# Reading a nanobody interface, swap by swap

The target is a DUF3768 domain-containing protein from Flavobacteriaceae: MNYNTKLLAEQNDMFRKHIGMLEADTIEVKGKYCMTQGVANLTNFQKLDTLIKLWEYNDFSVEEDVYNEHSFGRITLDENKQDILWKIDYFDTNYEYGSEDPSNLNITRRVLTVMLPSEY

The starting binder is a nanobody (VHH): QVQLVESGGGLVQAGGSLRLSCAASGFTIPGLDHAWFRRAPGKEREFVAAIEGGEDDTFYTDSVKGRFTISRDHAKNTVSLQMNSLRPEDTAVYYCATIYDASYSAYWGQGTRVTVSA

Predicted structure:
Amino acid sequence: MNYNTKLLAEQNDMFRKHIGMLEADTIEVKGKYCMTQGVANLTNFQKLDTLIKLWEYNDFSVEEDVYNEHSFGRITLDENKQDILWKIDYFDTNYEYGSEDPSNLNITRRVLTVMLPSEY
Amino acid sequence: QVQLVESGGGLVQAGGSLRLSCAASGFTIPGLDHAWFRRAPGKEREFVAAIEGGEDDTFYTDSVKGRFTISRDHAKNTVSLQMNSLRPEDTAVYYCATIYDASYSAYWGQGTRVTVSA
Repeated sequence: MNYNTKLLAEQNDMFRKHIGMLEADTIEVKGKYCMTQGVANLTNFQKLDTLIKLWEYNDFSVEEDVYNEHSFGRITLDENKQDILWKIDYFDTNYEYGSEDPSNLNITRRVLTVMLPSEY
Repeated sequence: QVQLVESGGGLVQAGGSLRLSCAASGFTIPGLDHAWFRRAPGKEREFVAAIEGGEDDTFYTDSVKGRFTISRDHAKNTVSLQMNSLRPEDTAVYYCATIYDASYSAYWGQGTRVTVSA
């Protein structure tokens, strides 16, 4: 694993583990957290289960995480076995274009999106 | 102003018990999700337990299942974490959080220190 991949994975793990936390605005890895309409329509139980599984997520063997940078994952909810996907995208500071250098936190903003597989 | 205050931390021998409490001011706890997190020295904050706002269903990280119990007292507007069979690896600052559903936002307390001696 090259240095940039390891650094990105660490940055992405930090970002993901702060979903749902007020202090997320104070960590050095900045961005936004979003849910799709399908996730927004889940029960409160299912949404909390999703957050917990995001906080504890450590299964980076999925094929969609092609570069092993911890920017994509799949969660299966305990209650109903519903699959939930999450991914991190890298933007410039205005959220208009992709980041020129994702590991450079000064010029990069992340968006973590939580979605149903049908919304991918 | 919304504020969460944790209490009940302290020093305890391994095998002992502690009960942490989380009290809210500025809002009413019923209907909101709550979680406990902990941060051990030199480590990242990790999830411990949660209680769901609607039906009070509970969630636990694997390392505490069977030893810790999260509960809510609607009359006292508090959430508690009963910690039994404590181990030295449970030593950490414990934080209470209230989770808002609409934007995955939370309010946090300042934490309460738990030290478990061998």

The site combines a helical face, bearing target F45, L48, I52 and W55, with a loop around target G20 and M21. The nanobody's CDR1 and CDR2 loops meet the helix, while CDR3 and the framework reach both parts. Numbering is sequential along each chain and follows no antibody scheme.

All structures and binding effects here come from computed models of the complex, not from measurements. Each mutant is compared with its parent, the best design up to that point.

## 1. Positions 99 and 104

The first mutant pairs I to A at position 99 with Y to I at position 104, both in CDR3, and ranks worse. In the parent, Y104 rests against target I19, M35, K47 and L51, while I99 grazes the helix. The mutant has no reliable pose. Smaller side chains may give up packing, but neither swap can be blamed alone.

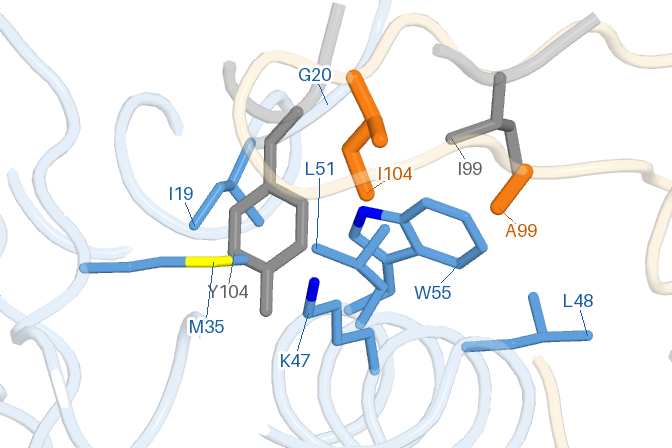
The swaps at 99 and 104 near target I19, M35, L51 and W55, with old side chains gray, new ones orange and target residues blue. Only one of the repeated predictions is pictured each time, with dashes for its possible hydrogen bonds; the discussion ignores those that don't recur across predictions.

## 2. Position 59

Swapping F to L at position 59, in CDR2, is predicted to diminish binding. F59 lies across target F45, L48, D49 and I52. The mutant cannot be placed with confidence, but leucine plausibly covers this patch less well than a broad ring.

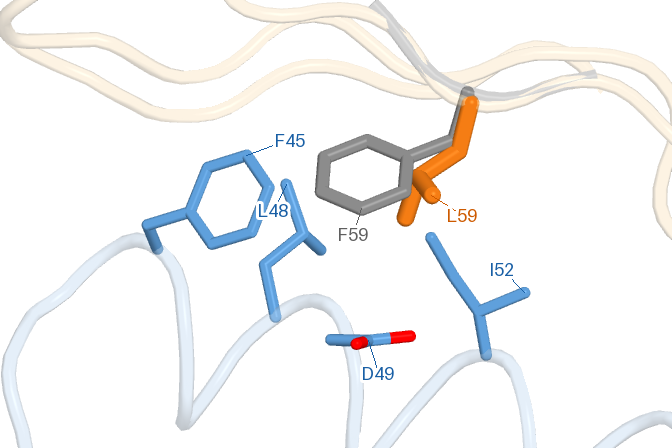
F to L at position 59, laid onto the parent's pose beside target F45, L48, D49 and I52.

## 3. Positions 99 and 106

Combining I to Y at position 99 with A to F at position 106 is disfavored by the calculation. The parent's A106, also in CDR3, forms a backbone-to-backbone hydrogen bond with target G20. Two added rings may crowd the interface, though there is no dependable pose to show it.

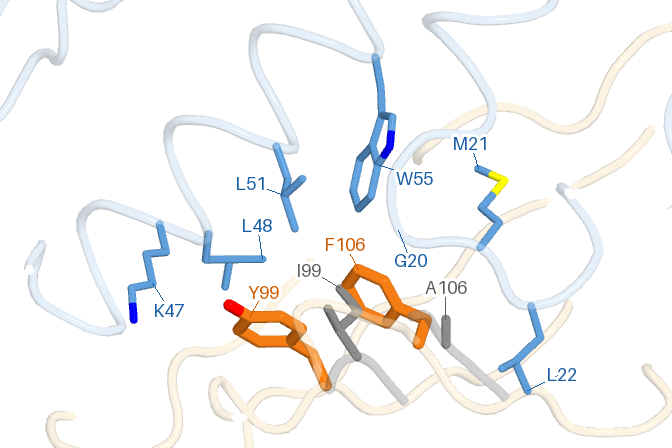
The swaps at 99 and 106 near target G20, M21, L51 and W55.

## 4. Positions 50 and 105

For A to S at position 50 with S to D at position 105, the predicted effect is strongly negative. A50 in CDR2 only brushes target L48 and I52, and S105 in CDR3 just reaches target G20. These faint contacts do not explain so large a drop, and the mutant's placement is uncertain.

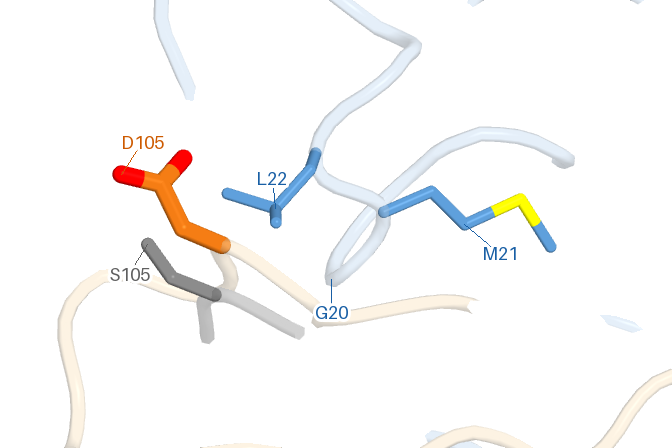
S to D at position 105, laid onto the parent's pose near target G20, M21 and L22.

## 5. Position 104

With Y to F at position 104, the mutant ranks about the same, so the parent stays. The ring still meets target I19, M35 and L51, trading K47 for V114, and the backbone bond to target G20 survives. The tyrosine hydroxyl appears dispensable.

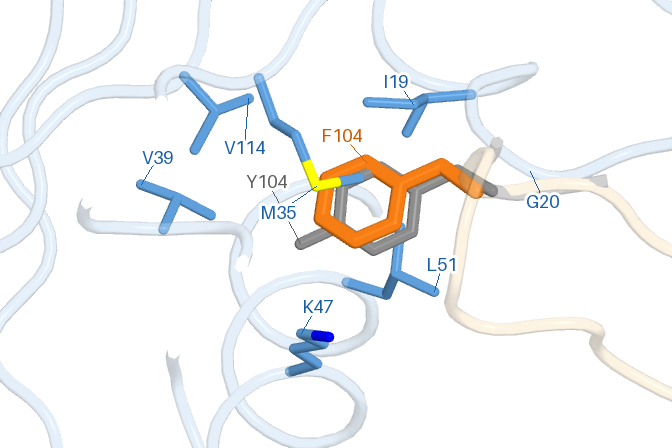
Y to F at position 104 among target I19, M35, K47, L51 and V114.

## 6. Position 54

The calculation disfavors G to E at position 54, in CDR2. G54 has no lasting contact with the target and the mutant has no trustworthy pose, so contacts offer no explanation. The loop may need a backbone shape that glycine adopts more easily.

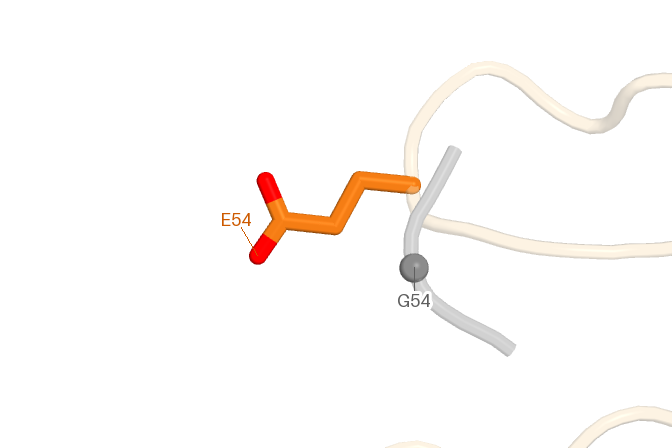
G to E at position 54, with no target residue close enough to draw.

## 7. Positions 57 and 106

Together, D to R at position 57 and A to S at position 106 are predicted to boost binding, and both carry forward. In CDR2, R57 keeps the contact with target F45 and adds a salt bridge to target E79, which aspartate cannot make. S106 hydrogen-bonds to the backbone of target G20 and L22, where alanine offered only its own backbone to G20. Either swap, or both, could supply the gain.

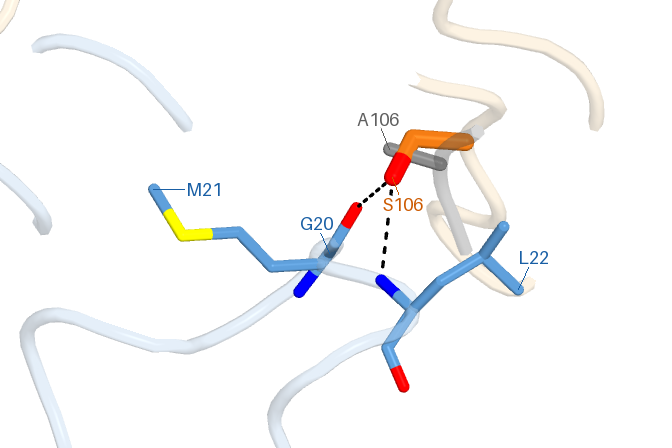
A to S at position 106 beside target G20, M21 and L22.

## 8. Position 57

The swap of R to I at position 57 ranks worse than the new parent. Isoleucine still leans on target F45 but loses the bridge to target E79. Binder E52 gains contact with target L48, apparently too little to replace the charge pair.

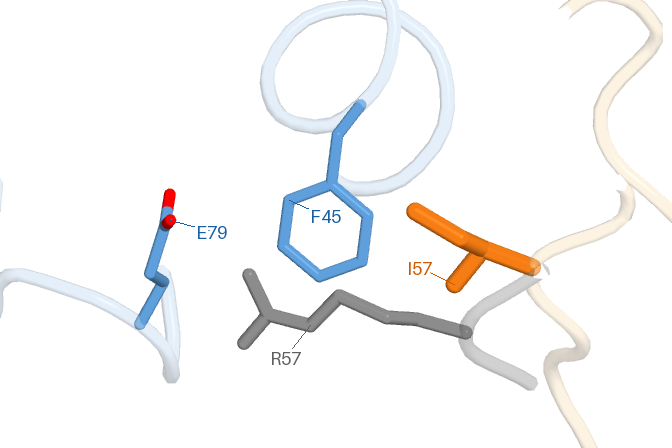
R to I at position 57 with target F45 and E79.

## 9. Position 33

For D to N at position 33, in CDR1, the predicted effect is positive, and this mutant becomes the parent. Both residues hydrogen-bond to target N44 and touch L48, while binder Y104 loses packing against target M35, K47 and L51. The contacts therefore do not explain the gain. A neutral amide may be easier to bury beside leucine than a charged carboxylate.

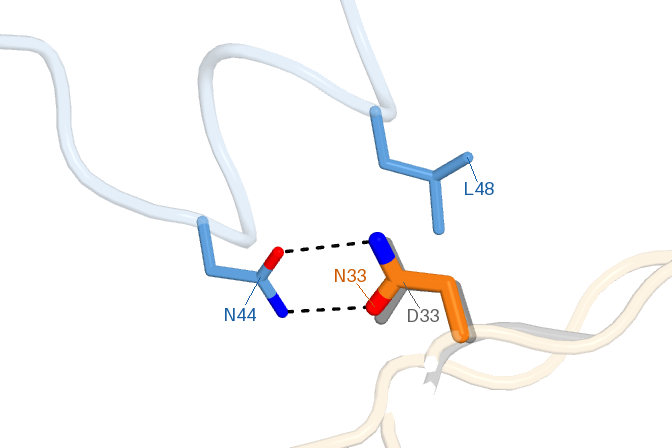
D to N at position 33 beside target N44 and L48.

## 10. Position 99

Changing I to L at position 99 has a roughly neutral predicted effect, and isoleucine stays. Both isomers sit against target W55, suggesting that this contact tolerates different branching at the same size.

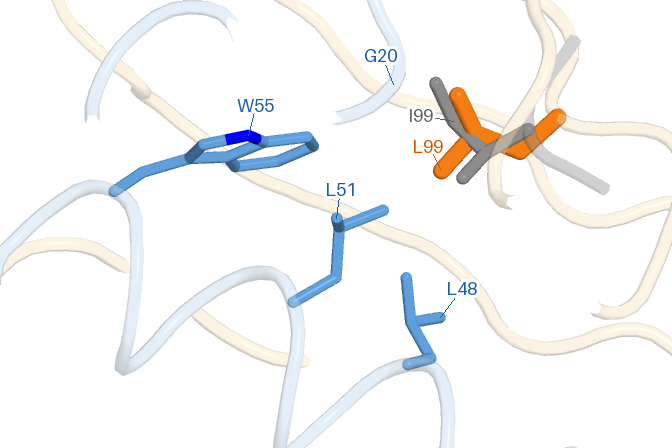
I to L at position 99 near target L48, L51 and W55.

## 11. Position 52

Reversing a CDR2 charge, E to R at position 52, is predicted to diminish binding sharply. The parent's E52 lies against target F45. The mutant yields no convincing pose, so arginine's length, its charge or both could be responsible.

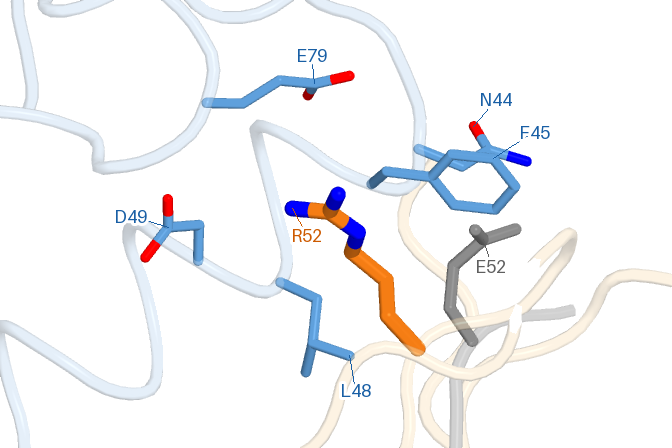
E to R at position 52 near target N44, F45 and L48.

## 12. Positions 50 and 59

A mutant carrying A to V at position 50 and F to Y at position 59 ranks far worse. V50 presses against target L48. Y59 keeps target I52 and hydrogen-bonds to target K53 and D78, but gives up F45, L48 and D49. The new bonds seem a poor trade for that packing, although either swap might have displaced the ring.

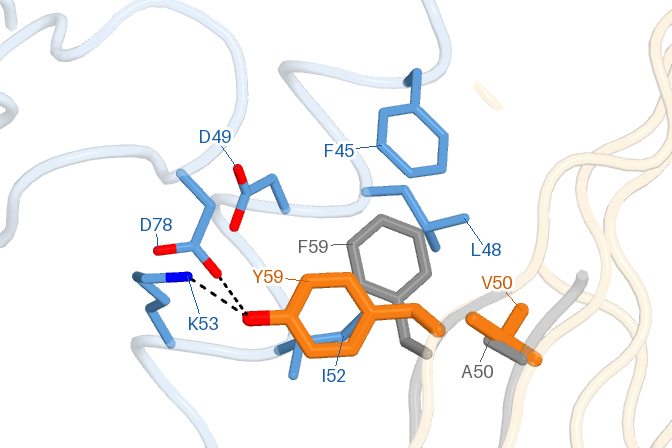
The swaps at 50 and 59 with target F45, L48, I52, K53 and D78.

## 13. Position 57

The predicted effect of R to V at position 57 is negative. As with isoleucine, contact with target F45 remains, binder E52 picks up target L48, and the bridge to target E79 disappears. The repeated pattern suggests that arginine's value lies in the salt bridge.

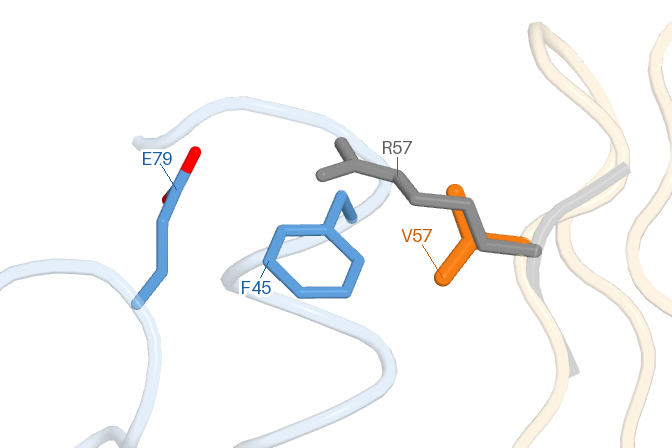
R to V at position 57 with target F45 and E79.

## 14. Position 101

Swapping D to V at position 101, in CDR3, is predicted to boost binding greatly, giving a new parent. Aspartate touches target M35, whereas valine nestles against K47, L48 and L51 on the target helix. Two leucines and lysine's hydrocarbon stem probably suit a nonpolar partner.

Framework contacts shift too and may contribute. Binder R39 and R45 form salt bridges with target D25, while R45 meets target A24 and releases its bridge to target E23.

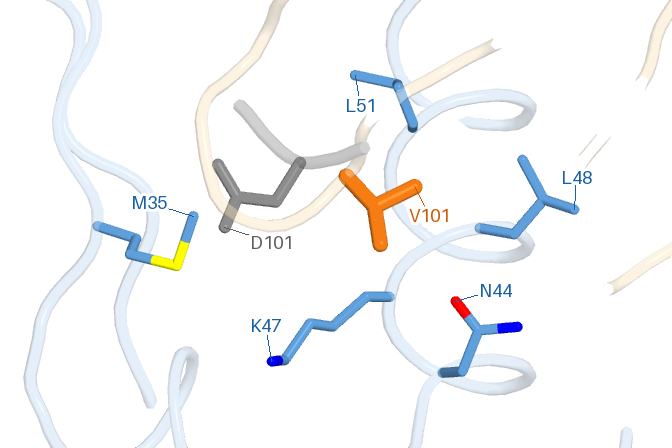
D to V at position 101 near target M35, K47, L48 and L51.

## 15. Position 52

The calculation strongly disfavors E to Y at position 52. In this parent, E52 hydrogen-bonds to target N44 and touches F45. Tyrosine spreads over target N44, F45 and L48 without that bond, and binder N33 loses its own bond to N44. Since arginine also fares poorly, extra bulk may be the shared problem.

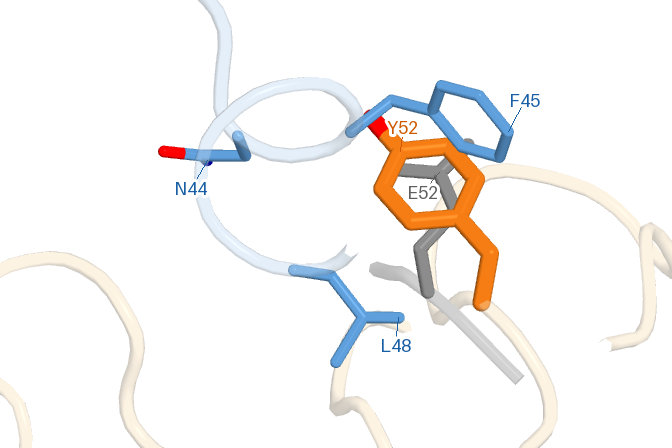
E to Y at position 52 beside target N44, F45 and L48.

## 16. Position 106

With S to P at position 106, the mutant ranks far worse. The parent's serine hydrogen-bonds to the backbone of target G20 and, through both side chain and backbone, to target E23. Proline has neither a hydroxyl nor a backbone NH, and merely rests on target G20, M21 and L22. Framework salt bridges to target K17 and D25 also vanish, suggesting that the disturbance spreads.

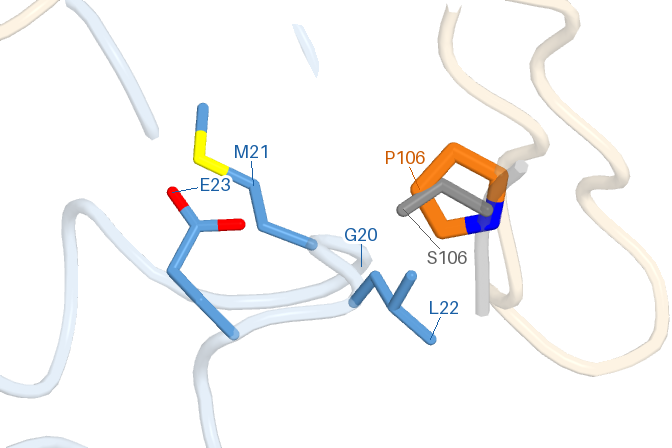
S to P at position 106 against target G20, M21, L22 and E23.

## 17. Position 106

For S to R at position 106, the predicted effect is strongly negative. Arginine bonds to the backbone of target K17, I19 and G20 and reaches M21 and W55, but drops serine's bonds to target E23. The framework again loses its bridges to target K17 and D25, perhaps because the long side chain pushes the partners out of alignment.

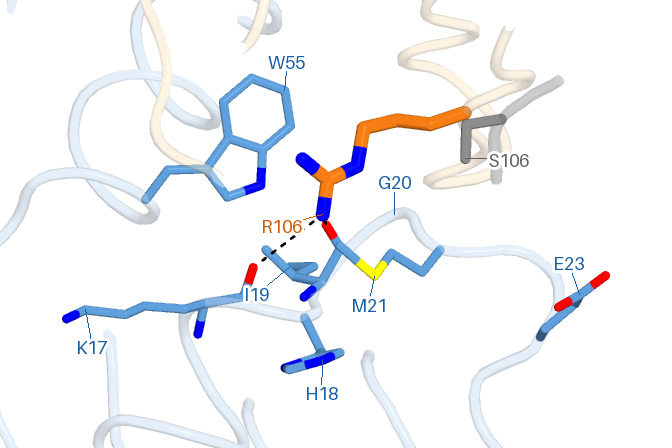
S to R at position 106 among target K17, I19, G20, E23 and W55.

## 18. Position 106

Changing S to Y at position 106 is predicted to diminish binding substantially. The ring contacts target G20, L51 and W55 and hydrogen-bonds to W55, but serine's loop bonds are gone. Binder E44 loses its bridge to target K17, and binder R45 its packing against target M21 and A24. Like proline and arginine, tyrosine seems unable to replace a small residue that bonds to the loop without disturbing its neighbors.

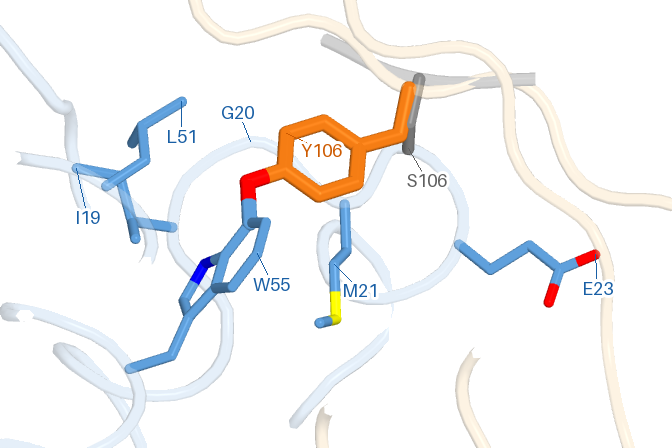
S to Y at position 106 near target G20, E23, L51 and W55.

## What this target wants

The best design is mutant 14, which ranks far better than the start. It carries D to N at position 33, D to R at position 57, D to V at position 101 and A to S at position 106.

Its sequence is: QVQLVESGGGLVQAGGSLRLSCAASGFTIPGLNHAWFRRAPGKEREFVAAIEGGEDRTFYTDSVKGRFTISRDHAKNTVSLQMNSLRPEDTAVYYCATIYVASYSSYWGQGTRVTVSA

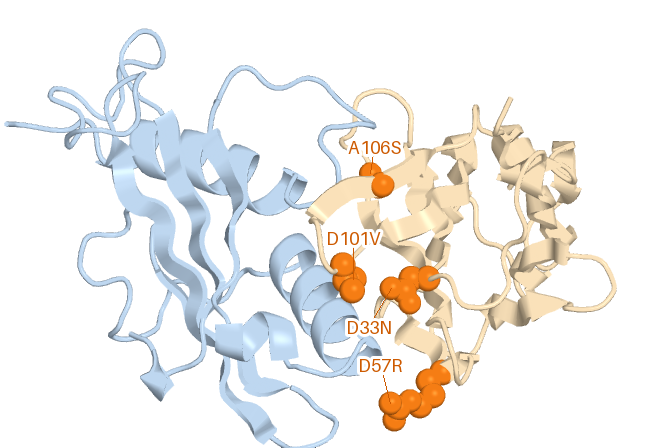
The whole final complex, with the target pale blue, the binder pale orange and side chains that differ from the start as orange spheres.

Along the target helix, the predictions favor nonpolar cover: phenylalanine at binder position 59, valine at 101, and isoleucine or leucine at 99. Framework F37 and F47 add packing on target W55, though neither is varied here. Binder position 104 accepts tyrosine or phenylalanine against target I19 and M35.

Around that core, they favor well-matched polar residues. Binder N33 and E52 hydrogen-bond to target N44, binder R57 pairs with target E79, and the small S106 bonds to the target loop at G20 and E23.

They argue against arginine or tyrosine at binder positions 52 and 106, proline at 106, leucine at 59, glutamate at 54 and branched nonpolar residues at 57. They also favor preserving the framework's salt bridges to target K17 and D25, since mutants that gain local contacts while losing either pairing rank far worse.